# Substitutions in a minibinder against thiol peroxidase

The target was thiol peroxidase.

Target sequence: MKKISLLSLFLFGIMSYNSTFAQERVITRGVEVSTNGYMPEVGVMAPDFSATDKGMNEVSLSSFKGKKVVLNIFPSLDTPTCALSVRHFNADAASLENTVVLCVSKDLPFAQSRFCSTEGLDRVIPLSVFRSEDFEKNYGLVITEGPMRGLTTRAVIVIDETGKIIYRQLVKNVSEEPDYQKALERLK

Starting binder sequence: SLTPRESLAEFRRRVPGLEVLEQQPNGLLYEFRGHVFVLQAVVEVDEEELGLDPADLPVDYYILFHENRGQIAMADDLKVIARVAKRRAQ

Co-folded model of the target and the binder:
Amino acid sequence: MKKISLLSLFLFGIMSYNSTFAQERVITRGVEVSTNGYMPEVGVMAPDFSATDKGMNEVSLSSFKGKKVVLNIFPSLDTPTCALSVRHFNADAASLENTVVLCVSKDLPFAQSRFCSTEGLDRVIPLSVFRSEDFEKNYGLVITEGPMRGLTTRAVIVIDETGKIIYRQLVKNVSEEPDYQKALERLK
Amino acid sequence: SLTPRESLAEFRRRVPGLEVLEQQPNGLLYEFRGHVFVLQAVVEVDEEELGLDPADLPVDYYILFHENRGQIAMADDLKVIARVAKRRAQ
């Protein structure tokens, strides 16, 4: 059955003054800083983006449509303790039926594998957004102030098989772990 | 699900204080808190539904556009789109 979209287009001719959009506020090393925008809300279609894998190939989020997707987003170069808990969560999430975990950071692809679990699971995929303009524009998760500027915040996004965001967490204090149990509950 | 007309009316109720600049059967051009937006209610018809008035069909999804940022959200739930509209216009 083929669906035909009947769209109505409006023409914008109205100049308006720039107004500040909402942006996220997070804590880095004890200091509150802004991100470059706001994180997509639960219930919207996840904005597409391209990221770079270990082989320097471009991979789009939309290529995973039909699977549950976890975006496990982190700044990079966190403590080794955080890295261990991230690996345990990634393994648990990837063990679920029809589920893939994308580990997203601004690290160059070569370094990213140190921070993601690859414990025999081909469904845990490190992806670099170091040059991903769509991720930066659409996700609002890039820190804009202080010594951590240019890195992503810490966040978890769960996306269902249709591409809809069904869970999100922006971690207020970037050095703290996400609520991985809550994210796993949404996957089941 | 709502028809386009029901959707536009419900959206206006959920975003109190918006000012309508132009309304079409499937869309609303409006100003809210210094921002100009377009809400578009999209009806996708099957080939078997060709010839039906889209205004009588349930909306499949909504798209929200901002004057300077383009498309800022797409969702099948009007409550979600209204929440985005209010949050993004702070």

All structures and effects on binding described here were computed, and none was measured at the bench.

## The binder's loops and fifth strand

The first step combined L50E and E67L in the binder's loops. L50 had rested against target I4, while E67 had only grazed target I14, M15 and S16. The pair was predicted to improve binding and became the incumbent, the design on which further substitutions were made. E50 largely let go of target I4, but L67 settled against target Y17, and binder E22 and H35 picked up target F10 and T20, respectively. Leucine plausibly suited an aromatic neighbour better than glutamate did, though either substitution could have contributed.

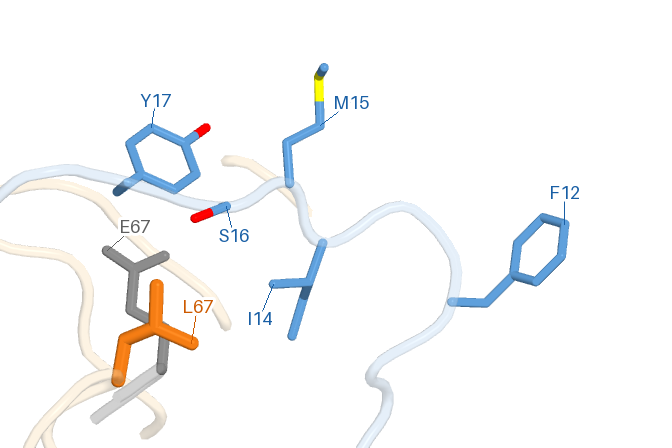
E67L is shown beside target I14, M15, S16 and Y17, with the old side chain gray, the new one orange and target residues blue. Each close-up shows one of several predicted models, with close polar atoms joined by dashes; the text follows the consensus of the predictions, so the two can differ.

Next, A75Q enlarged a fifth-strand alanine that had lightly touched target G43 and V44. Predicted binding was far weaker, and the variant could not be placed reliably on the target. Its neighbour, binder M74, had paired backbone to backbone with target M45, so there may have been too little room for a long polar side chain.

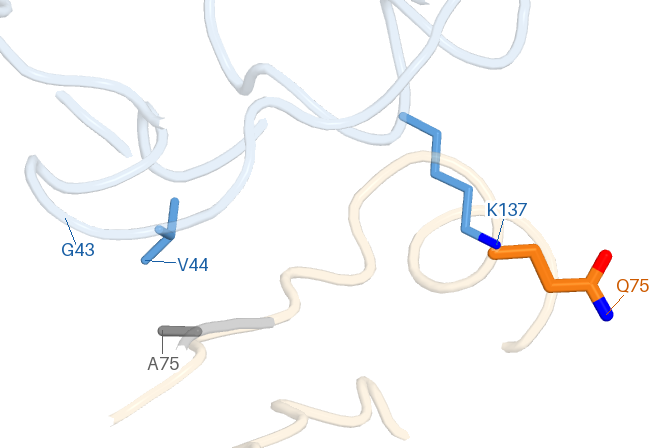
A75Q is laid onto the earlier design's pose near target G43, V44 and K137.

P54V and L67E changed a loop proline lying against target L6 and returned the leucine on target Y17 to glutamate. The result was a predicted loss. V54 found no steady partner, and E67 merely brushed target M15 and S16. Giving up nonpolar contact in both loops was a likely cause, although their shares could not be separated.

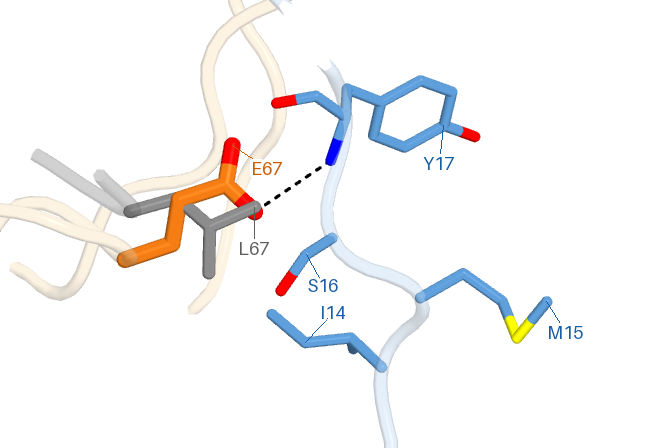
L67E is shown with target I14, M15, S16 and Y17.

## Along the target's N-terminal segment

E22I replaced a first-strand glutamate that lay against target F10. It was predicted to impair binding. Despite being more hydrophobic, isoleucine hardly reached the ring, and contacts with target L9 and T20 were lost elsewhere. A longer, flexible side chain with a polar tip may have fitted this site better.

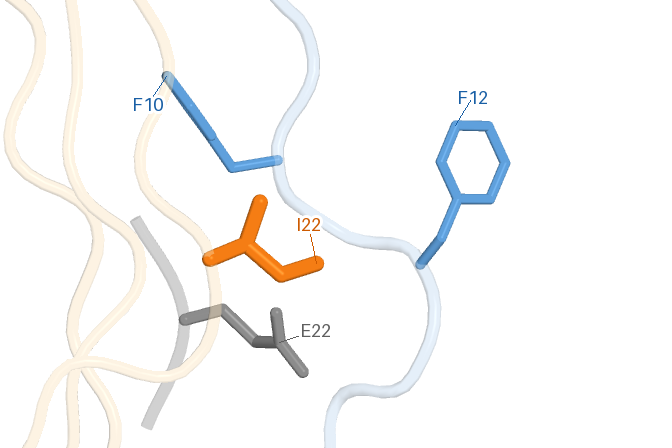
E22I is shown with target F10 and F12.

E44W and R69D altered two charged loop residues. E44 had formed a salt bridge with target K3 and touched S5, while R69 had leaned on target F21 and hydrogen-bonded to the backbone of target N36. A large predicted loss followed, with no dependable arrangement of the complex. Removing an acid beside the target's lysine-rich terminus could have been costly, but so could the charge reversal at binder position 69.

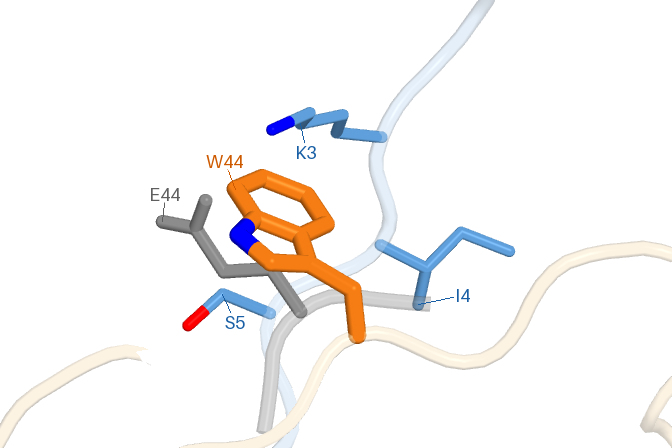
E44W is laid onto the earlier design's pose near target K3, I4 and S5.

The next step paired V45M with A75V. Binder V45, in a loop, had made a backbone hydrogen bond with target I4 and touched L6, and A75 had skimmed target G43 and V44. This was a poorer predicted binder than the incumbent. The methionine's backbone bonded to target K3 instead, while V75 pressed against target V44. The shifted pairing or crowding at position 75 may have outweighed the added contact.

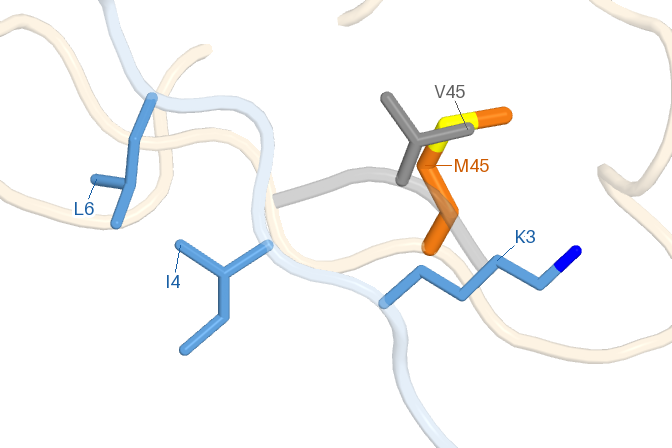
V45M is shown with target K3, I4 and L6.

## The binder's second helix

R88E reversed the charge of a helix residue that had rested on target Y38. It was predicted to impair binding severely, and the binder's placement became uncertain. Arginine can lie along an aromatic ring, whereas glutamate probably did this poorly and brought negative charge close to target E41.

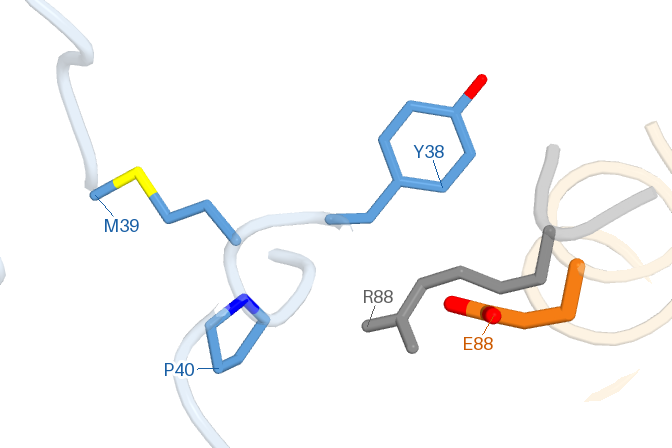
R88E is shown with target Y38, M39 and P40.

R87Q neutralized the adjacent arginine. R87 had formed salt bridges with target E24 and E41, touched Y38 and hydrogen-bonded to the M39 backbone, though it also sat near the like charge of target R168. Predicted binding was much weaker. Glutamine retained contact with target E41, including a hydrogen bond, but could form no salt bridge. Attraction to the two acids apparently mattered more than any repulsion from R168.

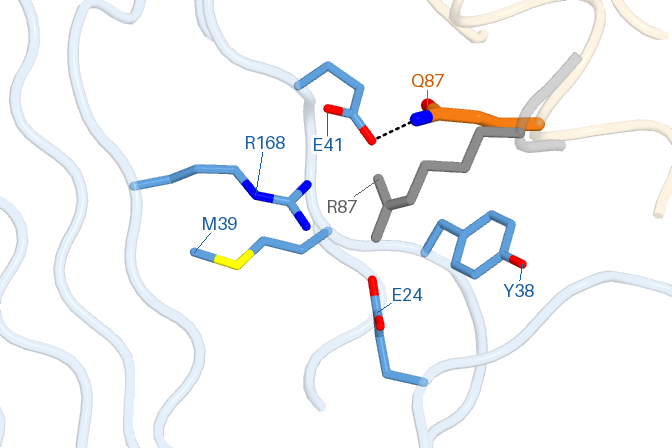
R87Q is shown with target E24, Y38, M39, E41 and R168.

## The binder's strands and helix face

E22Q and L39F changed the first-strand glutamate on target F10 and a third-strand leucine with no steady target contact. They brought a predicted gain, and both were carried forward in the new incumbent. Q22 only grazed target F10, as F39 did target L7, so the local contacts did not explain the result. Farther away, binder Q71 gained a hydrogen bond to the backbone of target Y38, one of several changes suggesting that the interface had resettled.

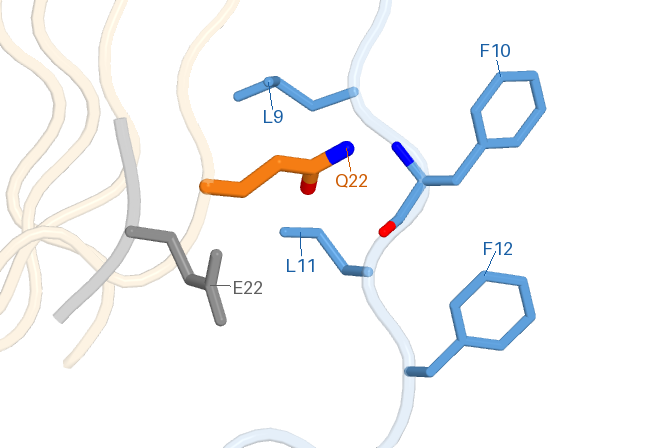
E22Q is shown with target L9, F10, L11 and F12.

G70E and M74Y both fell in the fifth strand. G70 had been in faint contact with target K137 and N138, and M74 had both lain against target M45 and paired with its backbone. The variant was a far poorer predicted binder. Y74 preserved those interactions and E70 barely reached K137, but binder Q71 lost its hydrogen bonds to the backbones of target K137 and N138. Replacing glycine may have disturbed that close approach, although the tyrosine could not be excluded as a cause.

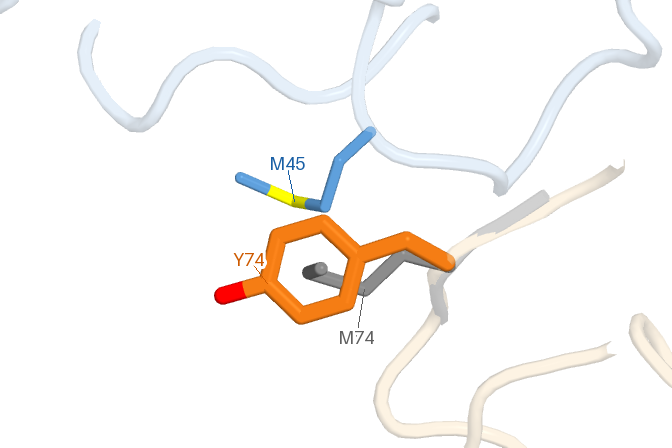
M74Y is shown with target M45.

In the second helix, V80Y replaced a valine seated against target G43. The predicted loss was large, and no trustworthy pose emerged. Because glycine has no side chain, a partner can sit right against its backbone, and a tyrosine ring probably could not fit in that space.

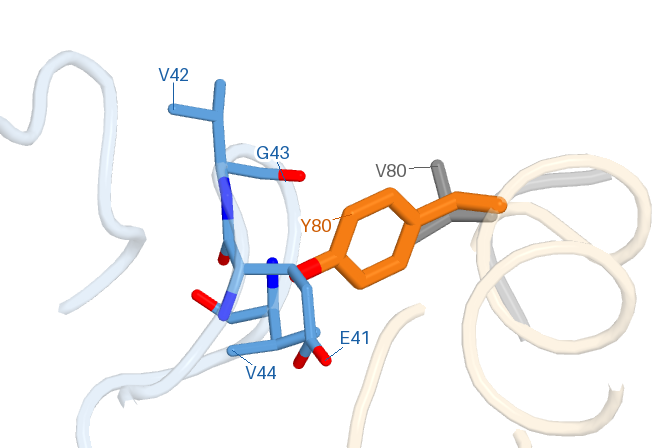
V80Y is laid onto the earlier design's pose near target E41, V42, G43 and V44.

Q22F came with V84A. Q22 had brushed target F10, while V84, on the helix, had contacted target E41. Predicted binding was far weaker, again without a well-defined complex. Alanine may have left a gap beside E41, or phenylalanine may have been unsuitable at position 22, as isoleucine had been.

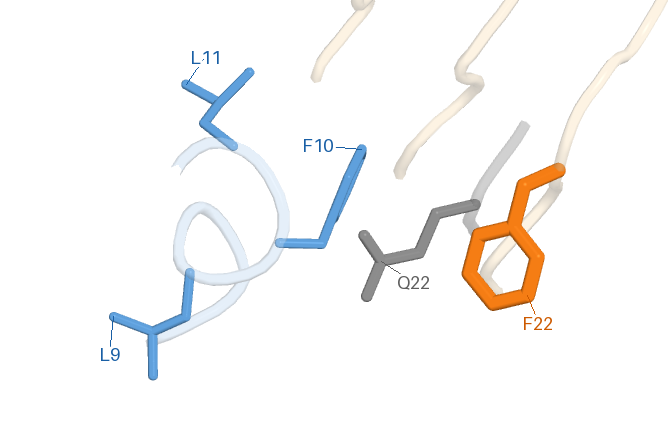
Q22F is shown with target L9, F10 and L11.

## Around target G37 and the N-terminal segment

R69S shortened a loop arginine that had touched target F21 and G37 and hydrogen-bonded to the backbones of target F21 and N36. This substitution alone was predicted to improve binding greatly, and the variant became the incumbent. Serine itself only grazed target A22. However, binder H66 now met target Y38, binder L67 regained target Y17, and binder N26 hydrogen-bonded to target S5. Removing the bulky arginine probably let its neighbours seat better, which more than repaid its own lost contacts.

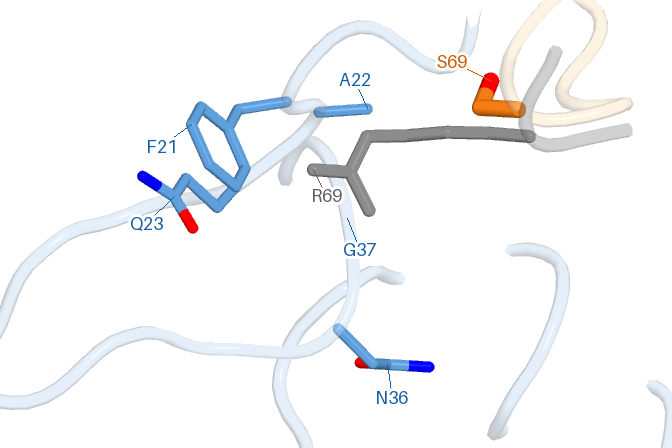
R69S is shown with target F21, A22, N36 and G37.

Q24E was combined with the reversion F39L. Q24, in the first strand, had lain against target L7 and S8 and bonded to the S8 backbone, while F39 had just reached L7. Predicted binding was essentially unchanged, and the incumbent stayed. The new glutamate still touched target S8 without the hydrogen bond, and L39 had no stable partner. New contacts between target F21 and binder H35, H66 and S69 may have offset the losses.

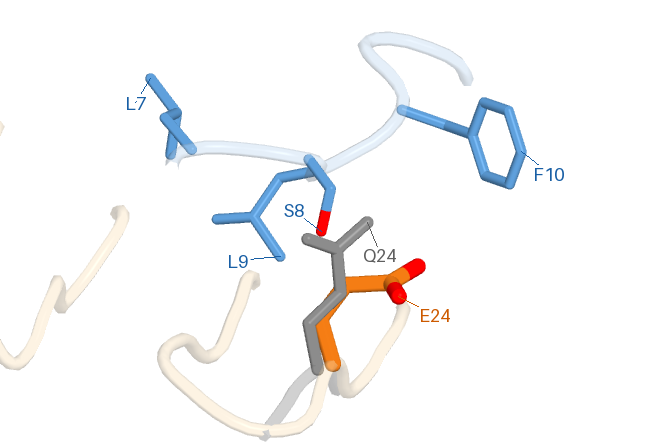
Q24E is shown with target L7, S8, L9 and F10.

E44D and Q71A trimmed two side chains. In the incumbent, E44 formed a salt bridge with target K2, and Q71 lay over target G37 and Y38 while hydrogen-bonding to the backbones of Y38 and N138. Together the substitutions caused a large predicted loss. D44 kept its charge but scarcely reached target M1, K2 and K3, and A71 only skimmed target K137 and N138. Aspartate seemed too short for the salt bridge and alanine lacked the bonding amide, so either could have been responsible.

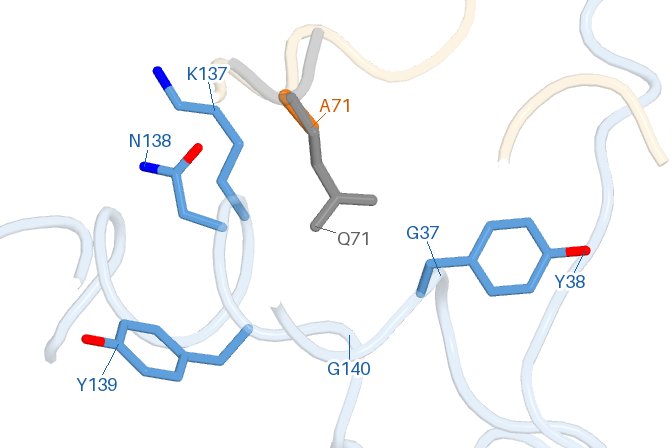
Q71A is shown with target G37, Y38, K137 and N138.

## The interface as a whole

The best design was the incumbent produced by R69S, which also carried E22Q, L39F, L50E and E67L. It was a far better predicted binder than the start, and its interface was modelled with confidence.

Final binder sequence: SLTPRESLAEFRRRVPGLEVLQQQPNGLLYEFRGHVFVFQAVVEVDEEEEGLDPADLPVDYYILFHLNSGQIAMADDLKVIARVAKRRAQ

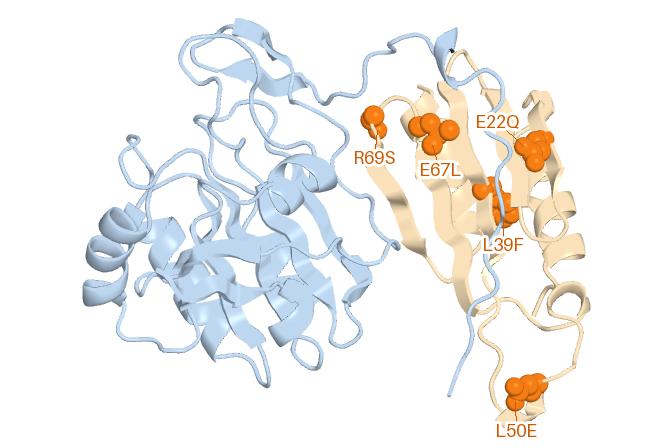
The whole final complex is shown with the target pale blue, the binder pale orange and the side chains that differ from the start as orange spheres.

Against this target, the predictions favored a helix presenting arginines at binder positions 87 and 88 to the patch formed by target E24, Y38 and E41. They also favored compact side chains, A75 and V80, near target G43 and V44. Binder V84 on target E41, the backbone pairing of binder M74 with target M45, and a salt bridge from binder D76 to target K164 completed this face. Nearby, a small serine at binder position 69 was much preferred to arginine. Support for glycine at 70, a hydrogen-bonding glutamine at 71 and leucine at 67, against target Y17, came only from paired substitutions.

Along the target's N-terminal segment, the favored design paired its backbone through V43 and V45, offered E44 and E50 to target K2 and K3, and placed a flexible, polar Q22 at target F10. The clearest things to avoid, according to the predictions, were neutralizing binder position 87, making 88 acidic, adding bulk at 75 or 80, and putting isoleucine at 22.